# Shaping a minibinder's interface with RssB

The target is the swarming motility regulation protein RssB from Komagataeibacter, or possibly one domain of it: MTQISALIVEDEATIAELVATMLEANGIHATISPDVADAMQRIGDTRYTLALVDLTLPDGDPDALIATARAQGCHVIVMSGDPDRLAGYAPLPLLEKPFRMKALLEQVRQVAPAA

The starting design is a 77-residue minibinder: PSPEERRKRAEIADLMAETISLMFVLLMRTKDGPRTQRLKRMVFQLFINPPPDLDEFIRRLKALKQEIEDALEALDQ

The site has two parts: a target helix carrying T14, I15, E17, L18, T21 and M22, and a target loop, K97 to R100, that leads into a helix at M101 and K102. The binder's first helix spans both parts, while its second lies against the helix bearing target T14.

Every structure and binding verdict here comes from computation rather than experiment. Each candidate makes one replacement in the current lead, the best binder so far.

## Side chains facing the target's helices and loop

Q: Would the I20->Y candidate be expected to bind less well than the starting design?

A: Yes, weaker binding is predicted. Binder I20, in the first helix, rests against target M22 and M101. Tyrosine yields no reliable pose, so it is only an inference that its ring is too bulky beside these methionines.

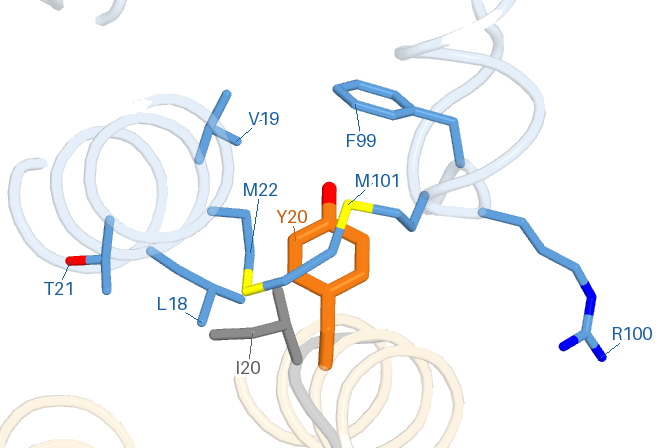
I20->Y near target L18, M22 and M101, with the old side chain gray, the new one orange and target residues blue. In every panel, a dashed line is a polar contact in that particular model; the text counts only contacts that most of the models share.

Q: Weaker or stronger: the binder with F47->W?

A: Much weaker, by prediction. Binder F47, in the second helix, lies against target T21. The candidate cannot be placed with confidence; perhaps the larger indole does not fit where the phenyl ring does.

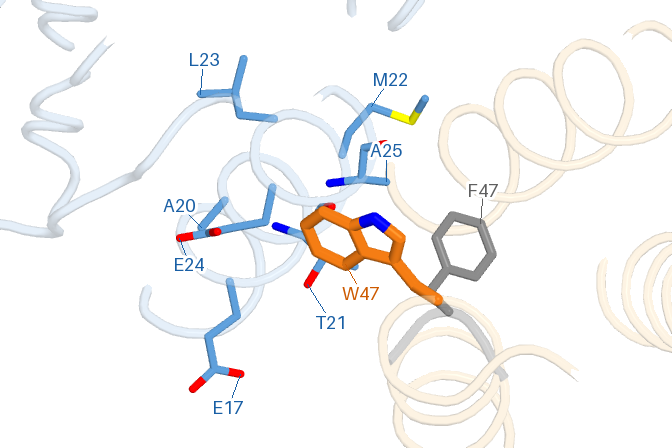
F47->W, laid onto the earlier design's pose, near target E17, T21 and A25.

Q: Assume F24->W is introduced. Is binding predicted to drop?

A: Yes, it is predicted to drop sharply. From the first helix, binder F24 reaches target I15, K97, P98, F99 and M101, joining both parts of the site. Tryptophan gives no dependable pose, and may overfill this largely nonpolar pocket.

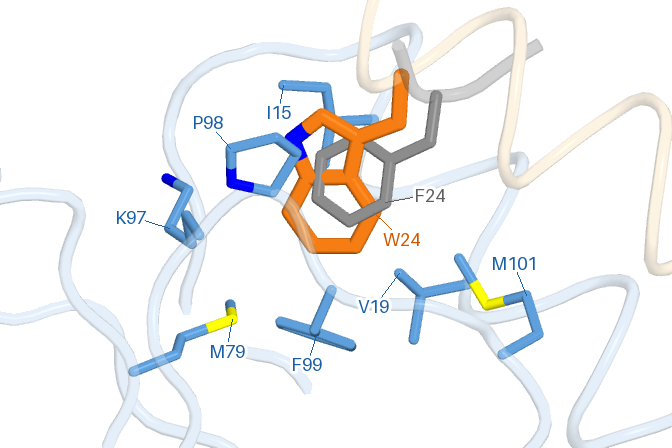
F24->W among target I15, K97, P98, F99 and M101.

Q: Thinking about A17->L for the binder. Worth it?

A: Probably not; binding is predicted to fall steeply. The methyl group of binder A17, in the first helix, sits against target K102. Leucine might push the helices apart, though there is no trustworthy model to show it.

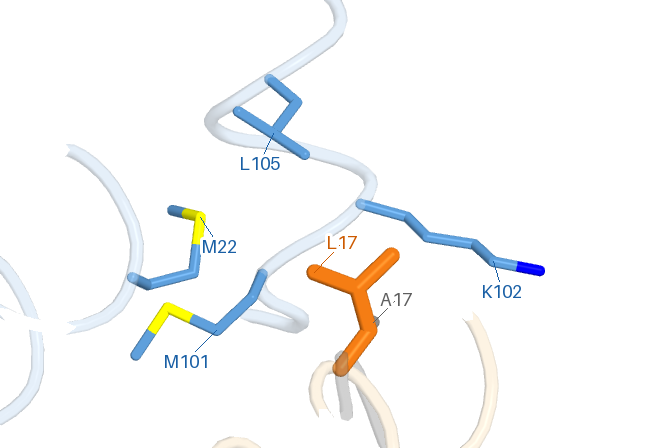
A17->L beside target M22, M101 and K102.

Q: Is the M28->E candidate expected to keep, gain or lose binding?

A: It is expected to lose a great deal. Binder M28, late in the first helix, lies on target K97 and P98. Glutamate could in principle pair with the lysine, but no convincing pose emerges. The patch seems to need nonpolar contact more than an opposite charge.

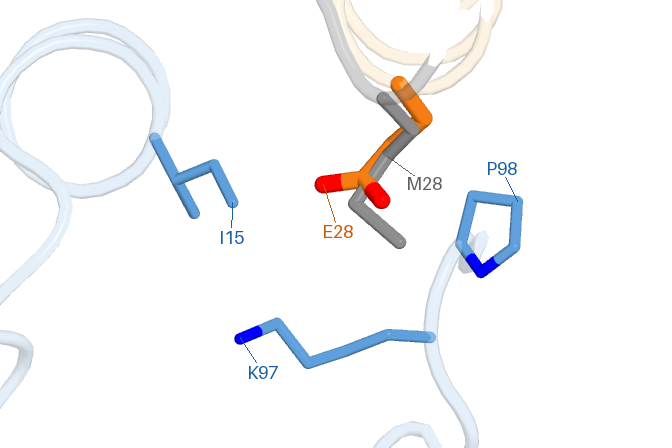
M28->E beside target I15, K97 and P98.

Q: What does A17->V do to the strength of the complex?

A: It greatly weakens it in the prediction, and the pose is uncertain. Valine is smaller than leucine but branches next to the backbone. Both results suggest little spare room between binder A17 and target K102.

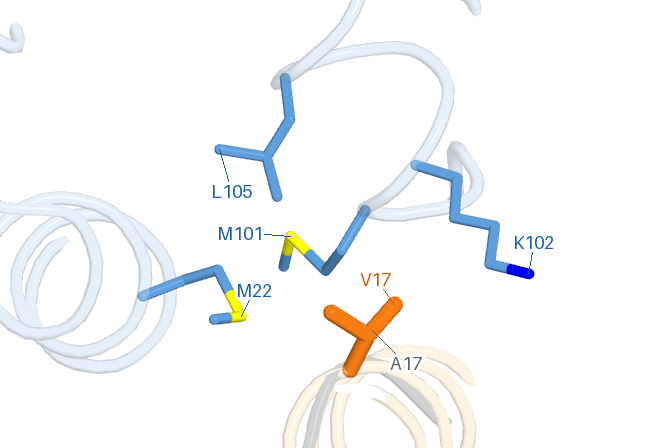
A17->V beside target M22, M101 and K102.

Q: Would the F24->K candidate be expected to bind less well than the current lead?

A: Yes, far weaker binding is predicted. No firm pose is found, but lysine would presumably bring a charge into the pocket by target I15 and F99, where shedding water is costly.

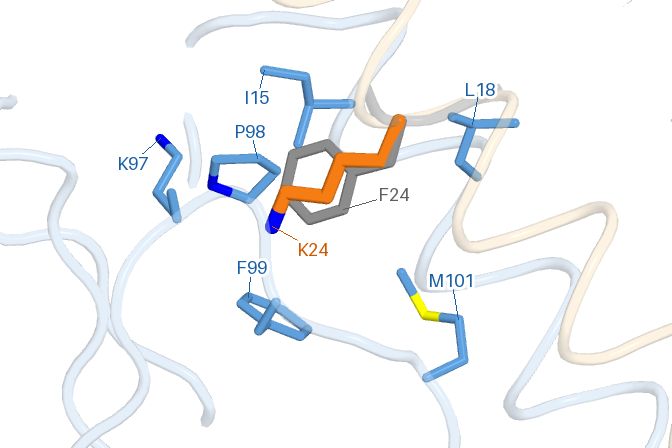
F24->K, laid onto the earlier design's pose, among target I15, P98, F99 and M101.

Q: Weaker or stronger: the binder with F24->M?

A: Predicted to be much weaker, so the starting design remains the current lead. Methionine is nonpolar, yet it too gives no reliable pose. The pocket between target I15 and the loop may need phenylalanine's flat, rigid shape.

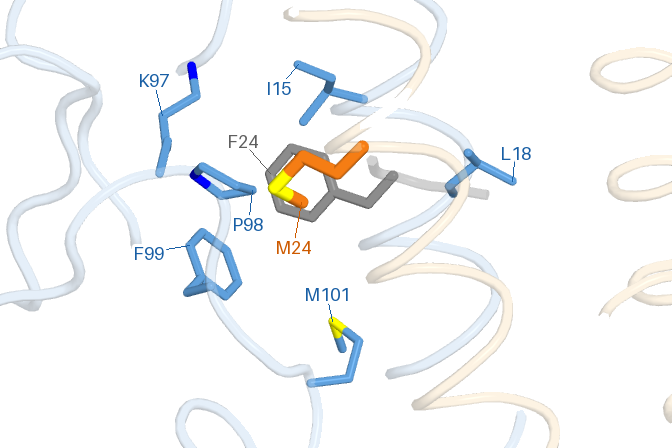
F24->M among target I15, L18, P98 and F99.

## The second helix and the neighboring pocket

Q: Assume K40->H is introduced. Is binding predicted to drop?

A: No, it is predicted to rise greatly, and this candidate becomes the current lead. Binder position 40, in the second helix, touches target T14 before and after. Elsewhere, binder F24 gains contact with target L18, and binder F44 loses target E17. A compact, mostly uncharged ring may settle better than lysine, though the contacts explain the large gain only partly.

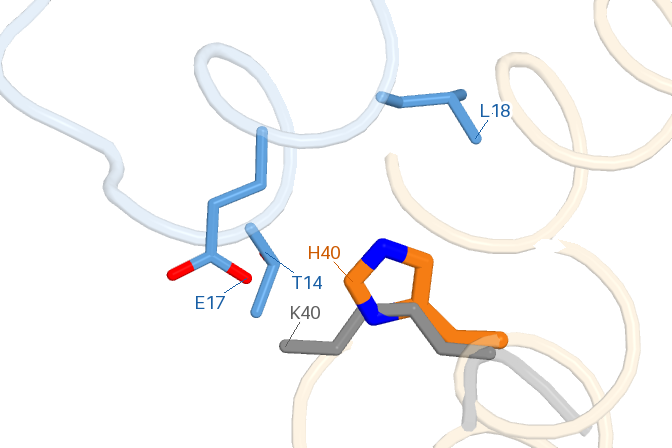
K40->H beside target T14, E17 and L18.

Q: Thinking about F24->Q. Worth it?

A: Probably not; a large fall in binding is predicted. Binder F24 now touches target L18 as well as its earlier partners, whereas glutamine leaves the pose unresolved. A polar amide is probably a poor substitute for the ring.

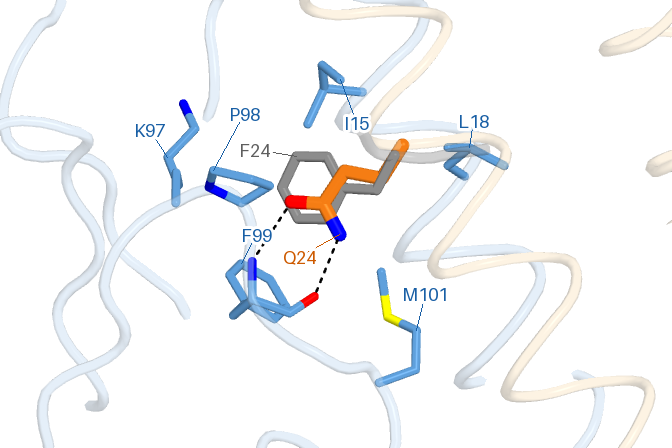
F24->Q among target I15, L18, F99 and M101.

Q: May I ask whether F44->I is expected to keep, gain or lose binding?

A: It is expected to gain, and the replacement joins H40 in the current lead. Binder F44, in the second helix, only grazes target T21, while isoleucine nestles against target E17, L18 and T21. Binder H40 gains a hydrogen bond to the target T14 backbone, binder S21 meets target R100, and binder F24 trades target M101 for V19. The smaller, branched side chain appears to let the helices sit together better.

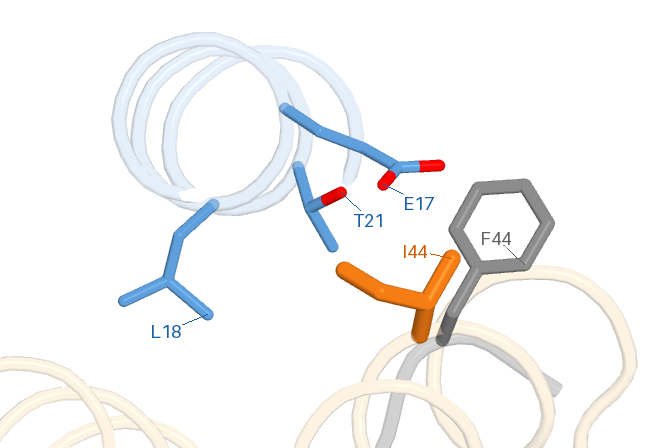
F44->I facing target E17, L18 and T21.

Q: What does I44->M do to the strength of the complex?

A: It is predicted to weaken it, so I44 stays. Methionine still reaches target E17 and T21 but loses L18. A flexible, unbranched chain may fill this spot less snugly.

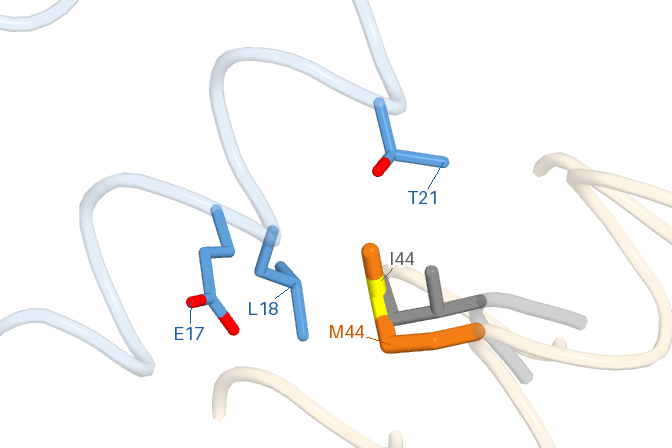
I44->M facing target E17, L18 and T21.

## Around target L18 and T14

Q: Would the I20->G candidate be expected to bind less well than the current lead?

A: No; better binding is predicted, and G20 is carried forward. Binder I20 by now presses on target L18, T21, M22 and M101, while glycine merely brushes L18 and M101. Binder F24 regains target M101 and releases V19, and binder S21 leaves target R100. Lost contact does not itself explain a gain, but together with the tyrosine result it suggests that bulk here crowds the interface.

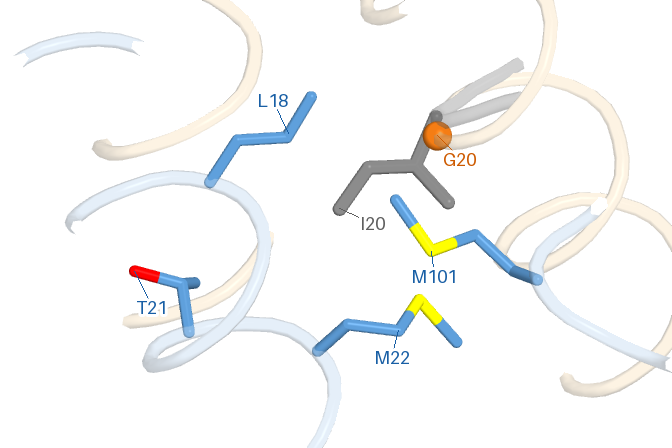
I20->G facing target L18, T21, M22 and M101.

Q: Weaker or stronger: the binder with L27->H?

A: Neither, by prediction, and L27 stays. This first-helix leucine touches target T14 and L18; histidine keeps only T14. Binder K31 loses its contact and salt bridge with target E12, and binder D32 comes near that like charge. Meanwhile, binder R41 forms a salt bridge with target E17, and binder H40 shifts its hydrogen bond from target T14 to E17. These changes plausibly cancel.

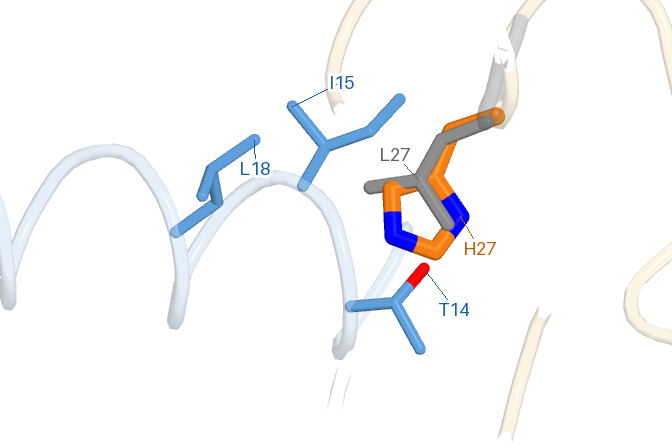
L27->H beside target T14, I15 and L18.

Q: Assume M28->L is introduced. Is binding predicted to drop?

A: No, it is predicted to stay about level, so M28 remains. Leucine holds on to target K97 and P98 and adds I15. Set beside the glutamate result, this suggests that nonpolar character matters here more than exact shape.

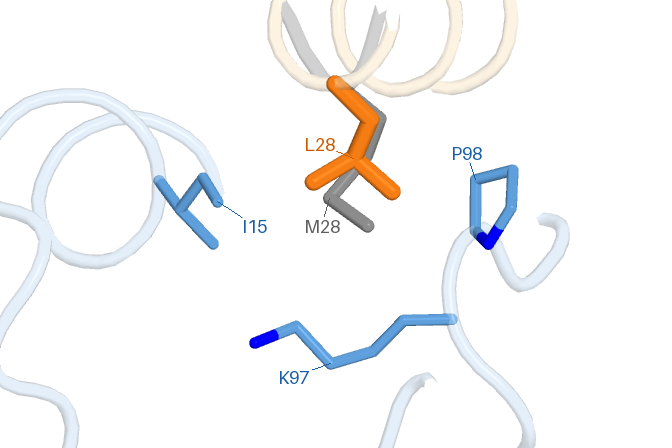
M28->L beside target I15, K97 and P98.

Q: Thinking about H40->F. Worth it?

A: Not for binding; little change is expected, and H40 is kept. Phenylalanine gives up the hydrogen bond to the target T14 backbone, still touches target T14 and E17, and adds L18. The extra nonpolar contact may offset the lost bond.

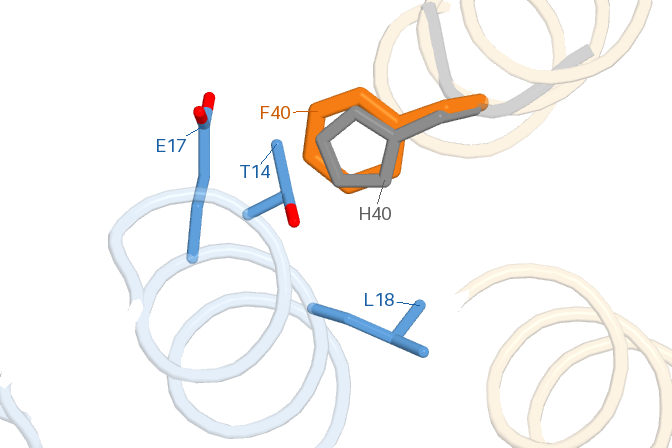
H40->F beside target T14, E17 and L18.

Q: Could you tell me whether I44->V is expected to keep, gain or lose binding?

A: It is expected to keep it, and the current lead is unchanged. Binder I44 at this stage touches target E17 and T21, while valine reaches only E17. As phenylalanine and methionine both trail isoleucine, a compact, branched shape may count for more than reach.

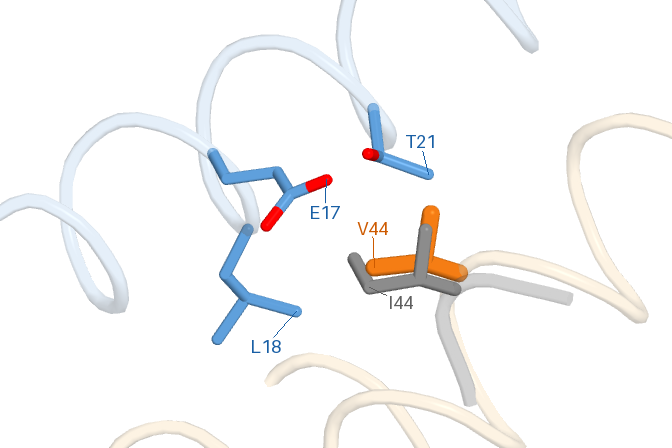
I44->V facing target E17, L18 and T21.

## The whole interface

The best design overall carries I20->G, K40->H and F44->I, and is predicted to bind far better than the start, with a confidently modelled interface: PSPEERRKRAEIADLMAETGSLMFVLLMRTKDGPRTQRLHRMVIQLFINPPPDLDEFIRRLKALKQEIEDALEALDQ

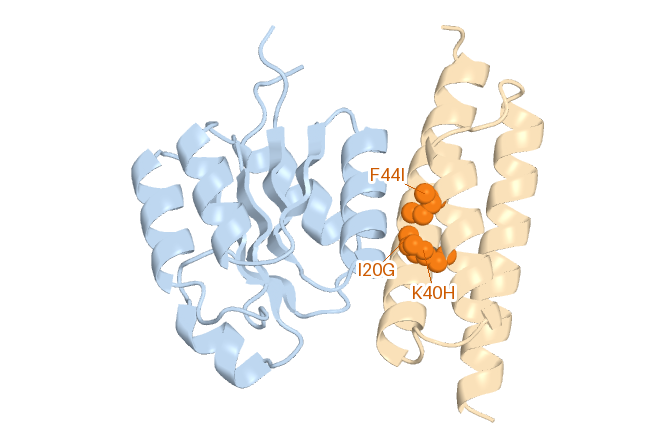
The final complex, with the target pale blue, the binder pale orange and the side chains that differ from the start as orange spheres.

On the binder's first helix, the predictions favor phenylalanine at 24, between target I15, L18 and the loop; tryptophan, methionine, lysine and glutamine all fare far worse. They favor very small residues facing target M101 and K102, namely glycine at 20 and alanine at 17, and methionine or leucine at 28 against target K97 and P98. Binder position 27 accepts leucine or histidine. The modelled salt bridge from binder D14 to target K102 and hydrogen bond from binder S21 to the target M101 backbone are present in both the starting and final designs, though no candidate tests them.

On the second helix, the predictions favor a histidine or phenylalanine ring at 40 by target T14, isoleucine or valine at 44 by target E17, and phenylalanine over tryptophan at 47 by target T21. Across the binder, they argue against added bulk at 17 and 20, glutamate at 28, lysine at 40, and phenylalanine or methionine at 44.